Substitutions in a helical minibinder against a hemerythrin domain protein

The target was a hemerythrin domain-containing protein from Rhodocyclales: MRRAERLIDLSREHHGALSLARRLRRVADTPASVEALAKTVTQAWAGLGGHFAREEMDLLSELERFGELGLGARLRAEHLELRRLARNPAAWATLVRFGMLLEAHVRFEERELFPALERHWSGAPKPAELIAEAATKPTRKIAVAAGLGRTASDPRPHLSTYFTP

The starting binder, a 79-residue design, was: NLEEEMKELEEDMKELKEIFKSDIKGFKKMLKEAKEKGDEEKVAKLISDFKKTLSQMLDQFKSIQADMAAVKAKMKKKQ

Co-folded model of the target and the binder:
Amino acid sequence: MRRAERLIDLSREHHGALSLARRLRRVADTPASVEALAKTVTQAWAGLGGHFAREEMDLLSELERFGELGLGARLRAEHLELRRLARNPAAWATLVRFGMLLEAHVRFEERELFPALERHWSGAPKPAELIAEAATKPTRKIAVAAGLGRTASDPRPHLSTYFTP
Amino acid sequence: NLEEEMKELEEDMKELKEIFKSDIKGFKKMLKEAKEKGDEEKVAKLISDFKKTLSQMLDQFKSIQADMAAVKAKMKKKQ
Repeated sequence: MRRAERLIDLSREHHGALSLARRLRRVADTPASVEALAKTVTQAWAGLGGHFAREEMDLLSELERFGELGLGARLRAEHLELRRLARNPAAWATLVRFGMLLEAHVRFEERELFPALERHWSGAPKPAELIAEAATKPTRKIAVAAGLGRTASDPRPHLSTYFTP
Repeated sequence: NLEEEMKELEEDMKELKEIFKSDIKGFKKMLKEAKEKGDEEKVAKLISDFKKTLSQMLDQFKSIQADMAAVKAKMKKKQ
């Protein structure tokens, strides 16, 4: 697949996280359903907490090195909120919020965070730089966009997260 | 217990403040660079994205503050 080797295990674990998130969003506002799903969250937290810790340990220094401080801040803030909600999950509103945030968070990582890291790790120059250097044509349509033109400093990936709910 | 829960919430607030400070530092750096290049579209985009991040973090601060207030009320009720 196209996911970087360093990210494959994290990305595989996201399937389970999405499944859990969808169950939590559908929780009935009854004591029995809330109790059952709160226990599920507590049990799942052993894996999810470890998953978040590995992301922080392995990826935050990379994001800082690449100047992606905004992406790093979002990663940390969303992990903090999910961690906070998991400490006391036995309320209907808490379970729904956990599920909604967990789903949005996984999508942020898969659609914005991981692609940004993968572009930086490729080491490709910015698309505009390649177009300018190679342009002998009237337009900036050279093969820069074929993945060779991505750069470490493109802020667009985390911007599209805010425009695509 | 309530004292431990309050300590955890206070640590959450401290950590969120540090995250926000880091985000401001990165935003200021990127904004300065974009202004120096005269990239007006990037300047506008950076500001718009920072406003969204600020709104999200403010909501997160308020949520933690509400939990702290609830814990404080429970501690007062037990006194």

The site was a largely helical surface where target A73, A77 and L80 offered nonpolar footing among the charged R76, E81, R84 and R87. Binder L16 and I19, on helix 1, lay against this patch, while binder E8 and D12 formed salt bridges with R87 and D67, on helix 2, formed one with R84. All structures and outcomes here were computed, not measured. Each candidate was made from, and compared with, the best design so far, called the template.

With S22D applied, predicted binding persisted essentially unchanged. On binder helix 1, S22 had only grazed target L69 and R76, and the aspartate formed a salt bridge with R76. Such a pair may earn little when water competes for both charges. The serine stayed.

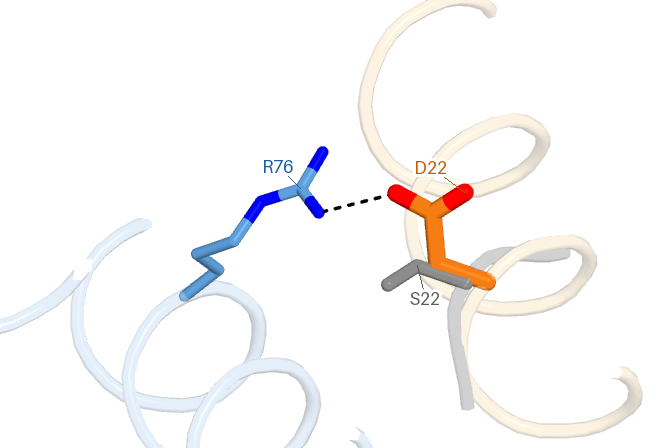
Binder S22D near target R76, the old binder overlaid on the new pose, with the old side chain gray, the new one orange and target residues blue. These views use one predicted model apiece and draw its polar contacts as dashes; the text goes by what most predictions agree on, which may be fewer bonds.

The D23H mutant was predicted to bind more avidly than the template. D23, on helix 1, had rested against target A73. Histidine kept that contact, reached L69 and hydrogen-bonded to its backbone. A largely neutral ring probably suited this nonpolar corner better than a carboxylate did, and the candidate became the template.

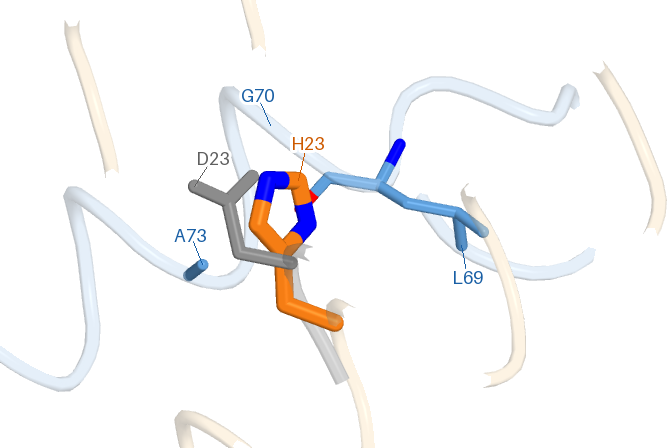
Binder D23H beside target L69, G70 and A73.

Introduced together, E5Q and Q60I tightened modelled binding. Binder position 5 merely brushed target N88 before and after. On helix 2, Q60 had hydrogen-bonded to the backbone of target A77 and touched E81; isoleucine gave up the bond and lay against A77, E78 and E81. The pose shifted, bringing binder Q56 against target R74 and binder S63 into a hydrogen bond with E81. Better nonpolar packing was a plausible cause, though neither substitution was tested alone. Both were carried forward.

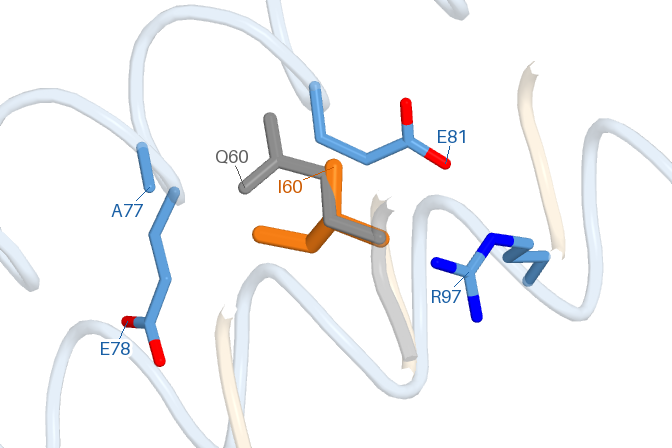
Binder Q60I among target A77, E78, E81 and R97, the old binder overlaid on the new pose.

The binder bearing E4Q and E18D was expected to engage the target about as tightly as the template. Neither helix 1 position made a lasting contact with either side chain, which fitted the outcome, and neither substitution was kept.

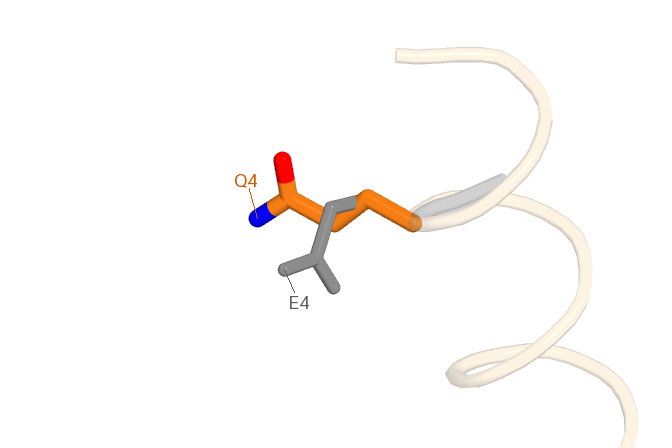
Binder E4Q, with no target residue near enough to draw.

When L16R and S48D were applied, predicted binding weakened greatly. Binder L16 had lightly touched target A77 and L80. In a different pose, arginine lay against L80 and paired with E81, but also came close to the like charge of R84. Position 48, on helix 2, had no stable contact either way. Suspicion therefore fell on the charge placed over the nonpolar patch, although the pair did not isolate it. The template stood.

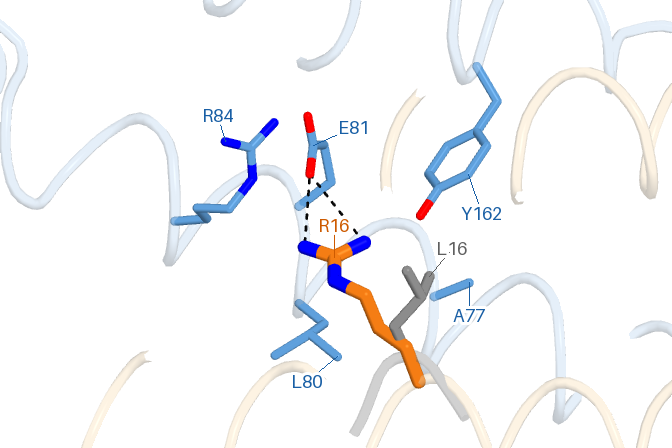
Binder L16R among target A77, L80, E81, R84 and Y162, the old binder overlaid on the new pose.

The mutant carrying M30L, Q56H and D59R was computed to bind more avidly than the template. On helix 1, leucine kept methionine's contacts with target G67 and L69. On helix 2, H56 stayed against target R74 and added a hydrogen bond to it, whereas R59 lost the aspartate's marginal contact with target R97. The pose shifted, and binder D67 gained a salt bridge with R97. The new polar bonds may have helped, but credit could not be divided. All three substitutions entered the template.

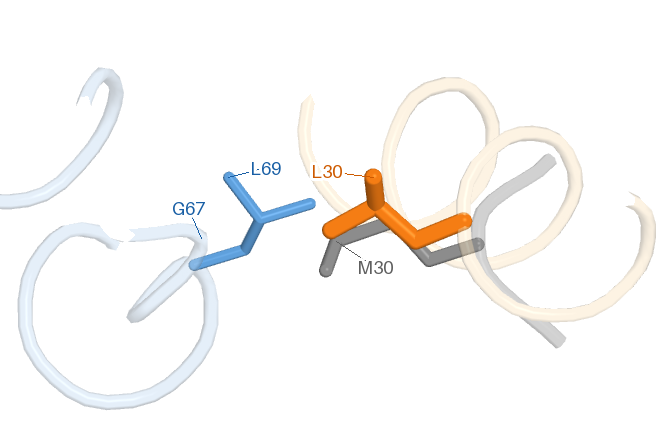
Binder M30L beside target G67 and L69.

Built into the template, E15R, F27W and A70L roughly preserved predicted binding. Binder R15 leaned on target L80 as the glutamate had, presumably through the aliphatic stem both share. W27 only skimmed target L69, like the phenylalanine, and binder position 70 remained without a consistent contact. None was retained.

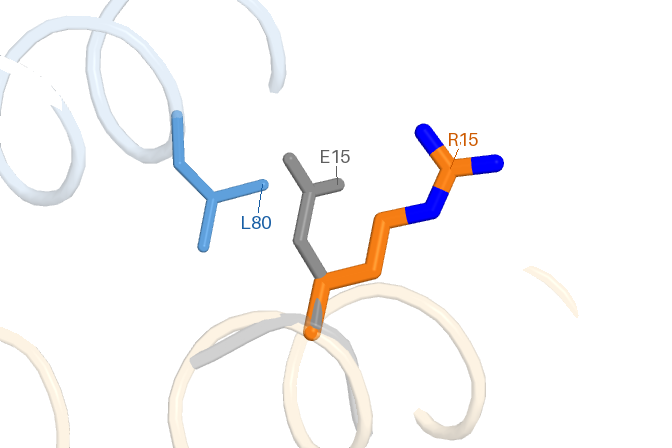
Binder E15R beside target L80.

The binder bearing I19L engaged the target about as tightly as the template in the model. I19 had lain against target A73 and R76; leucine kept R76 and exchanged A73 for A77. Meanwhile binder L16 lost its contact with L80, and M57 its contact with A77. The isomer seemed to rearrange the packing without net benefit, and isoleucine stayed.

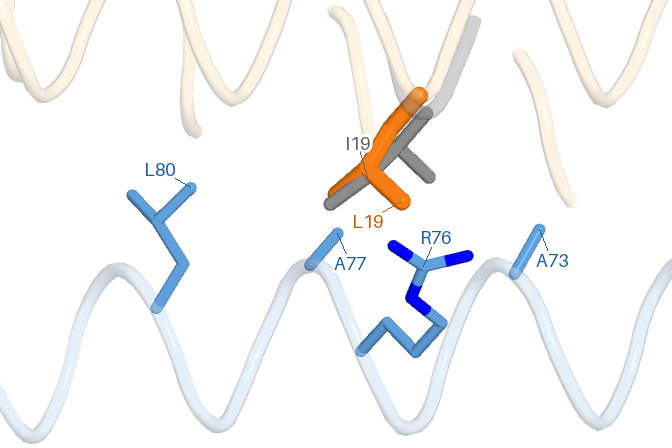
Binder I19L among target A73, R76, A77 and L80.

With E8K and L30S applied, expected binding was little changed. Lysine gave up binder E8's salt bridge with target R87, though it still lay against that residue. The small serine lost L30's contact with target G67 and scarcely reached L69. These interactions at either end of helix 1 appeared dispensable, but the template was left as it was.

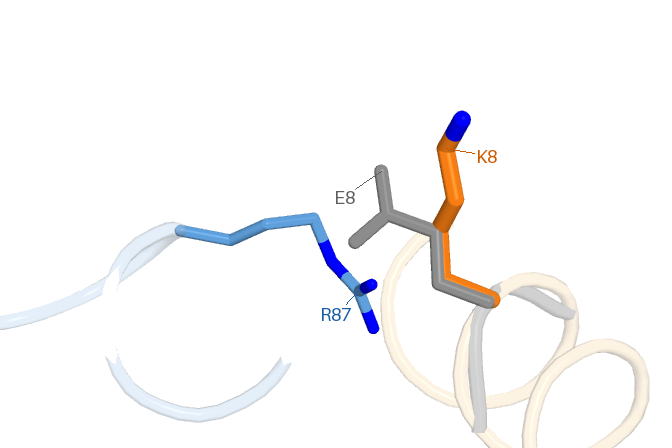
Binder E8K beside target R87, the old binder overlaid on the new pose.

The A70V mutant was predicted to bind much as the template did. Neither alanine nor valine made a sustained target contact from this point late in helix 2, echoing the earlier leucine, and alanine remained.

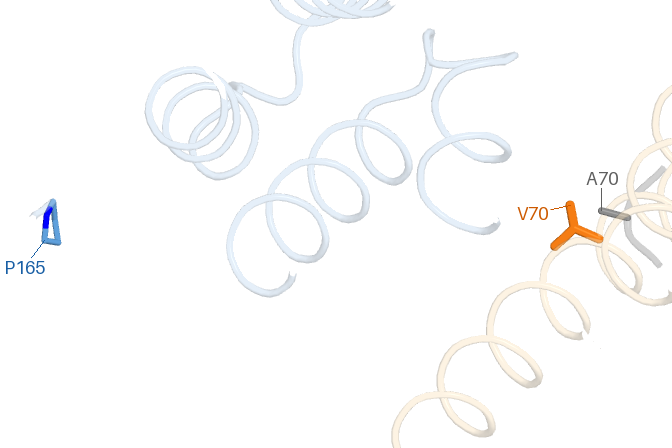
Binder A70V with target P165.

Added to the template, L16F and S63A left modelled binding about the same. The pose shifted, and binder F16 lay against target L80 without the leucine's contact with A77. Alanine, lacking a hydroxyl, reduced binder S63's hydrogen bonds with target E81, R84 and R97 to faint contacts. Unless the effects cancelled, position 16 tolerated a larger hydrophobe and those bonds mattered less than their appearance suggested. Neither substitution was adopted.

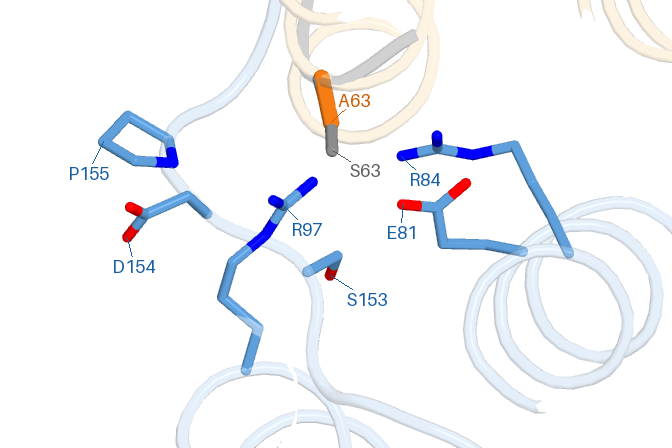
Binder S63A near target E81, R84, R97 and S153 to P155, the old binder overlaid on the new pose.

The binder bearing D12Y and K42E was expected to hold the target about as tightly as the template. Tyrosine kept binder D12's contacts with target L80 and R84 but forfeited the salt bridge with R87, a loss the ring's broad surface may have offset. Position 42, on helix 2, had no regular contact with either charge. The template was unchanged.

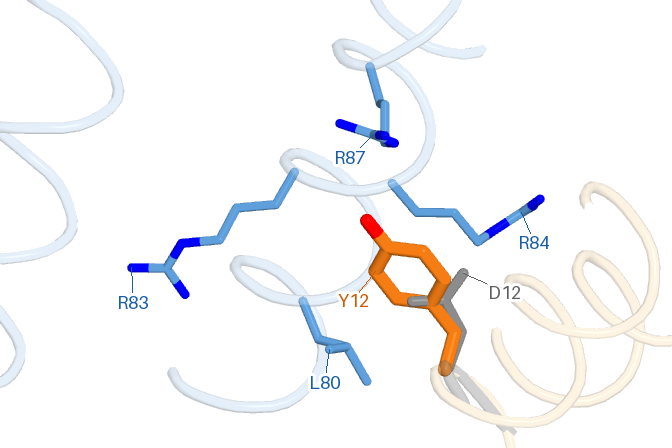
Binder D12Y among target L80, R83, R84 and R87, the old binder overlaid on the new pose.

When E41W and M57Y were applied, predicted binding stayed about level. Early in helix 2, E41 had just reached target K126 and A128; tryptophan lay against A128, E129 and A132 and hydrogen-bonded to the A128 backbone. Y57 met target F163 in place of methionine's partner, A77. The pose shifted, placing binder K45 near the like-charged target K126. Gains and losses may have balanced, and both substitutions were dropped.

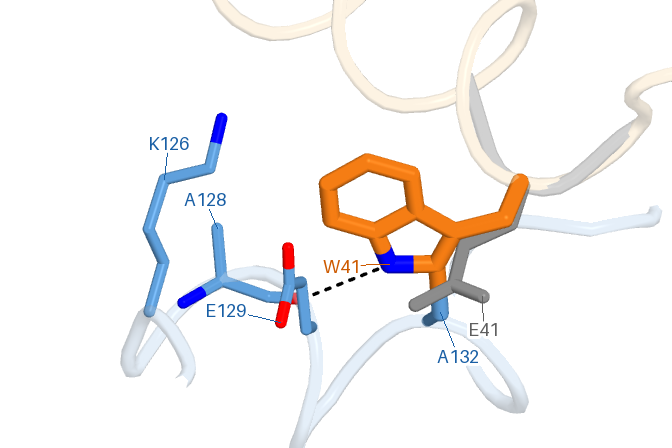
Binder E41W among target K126, A128, E129 and A132, the old binder overlaid on the new pose.

The K74V mutant was computed to bind about as avidly as the template. This position near the end of binder helix 2 made no persistent contact as lysine or valine, so the lysine stayed.

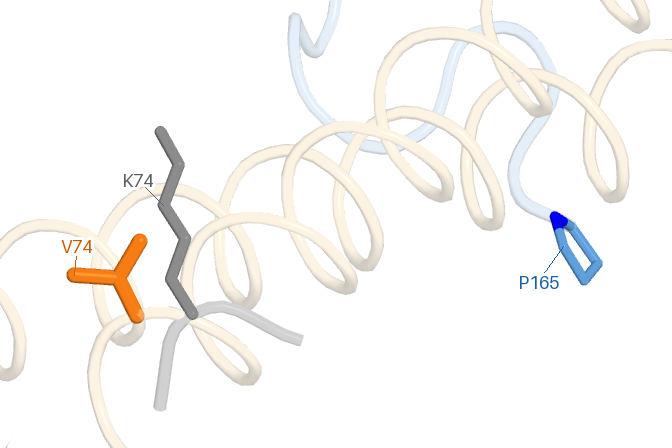
Binder K74V with target P165.

Introduced into the template, L16R and H23Q greatly loosened predicted binding. Binder L16 had covered target A77 and L80, and H23 had covered L69 and A73. The candidate could not be placed reliably on the target, so there were no new contacts to interpret. Arginine at 16 had now accompanied both large losses, making it the likelier cause, though removing the histidine may have contributed. The candidate was discarded.

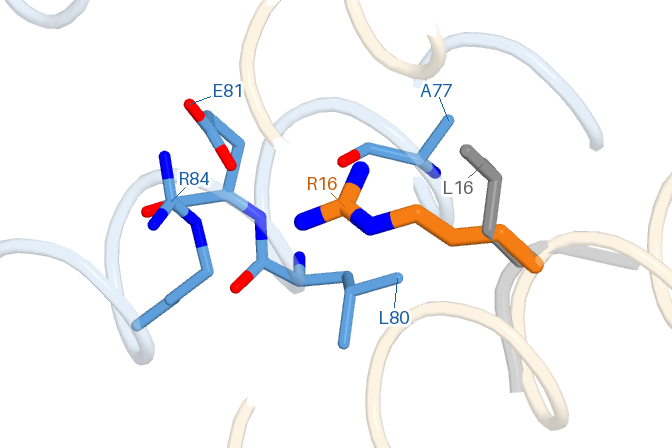
Binder L16R near target A77, L80, E81 and R84, the variant overlaid on the earlier design's pose.

The binder bearing E41S engaged the target about as tightly as the template in the prediction. Serine lost the glutamate's glancing contacts with target K126 and A128. Together with the tryptophan result, this suggested that the position mattered little, and glutamate remained.

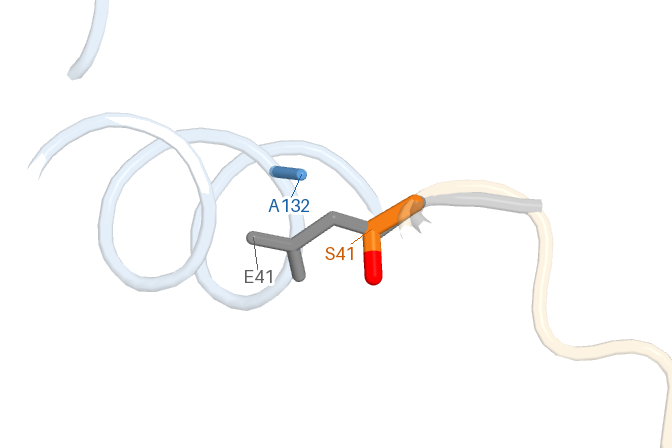
Binder E41S with target A132, the old binder overlaid on the new pose.

The best design overall carried E5Q, D23H, M30L, Q56H, D59R and Q60I, and was predicted to bind far better than the start, with a confidently modelled interface: NLEEQMKELEEDMKELKEIFKSHIKGFKKLLKEAKEKGDEEKVAKLISDFKKTLSHMLRIFKSIQADMAAVKAKMKKKQ

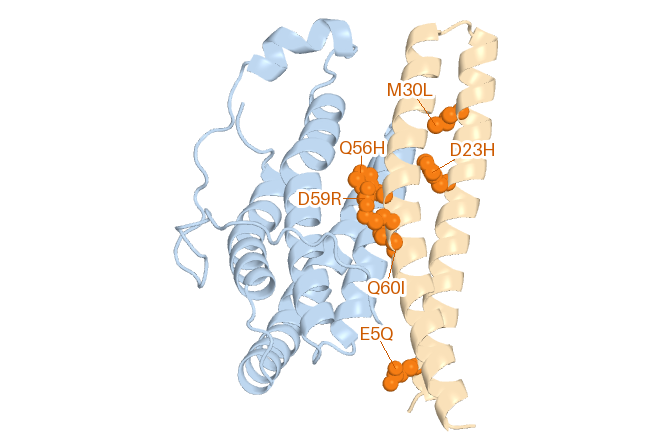
The final complex, with the target pale blue, the binder pale orange and side chains differing from the start as orange spheres.

The predictions favored nonpolar cover along target L69, A73, A77 and L80. That meant a hydrophobe at binder 16, isoleucine or leucine at 19, and histidine over aspartate at 23, the only gain traced to a single substitution, although its backbone hydrogen bond was absent from the final model. On helix 2 they favored designs with isoleucine at 60 against target A77, E78 and E81, and histidine at 56 bonded to R74, each introduced alongside other changes.

Around this core, binder D67 paired with target R84 and R97, and E8 and D12 with R87, though either R87 bridge could be given up without an evident predicted cost. Extra bulk or an added salt bridge at the margins brought no clear gain. The clearest thing to avoid was arginine at binder 16, where the target presented A77 and L80 beside a positive charge of its own, R84.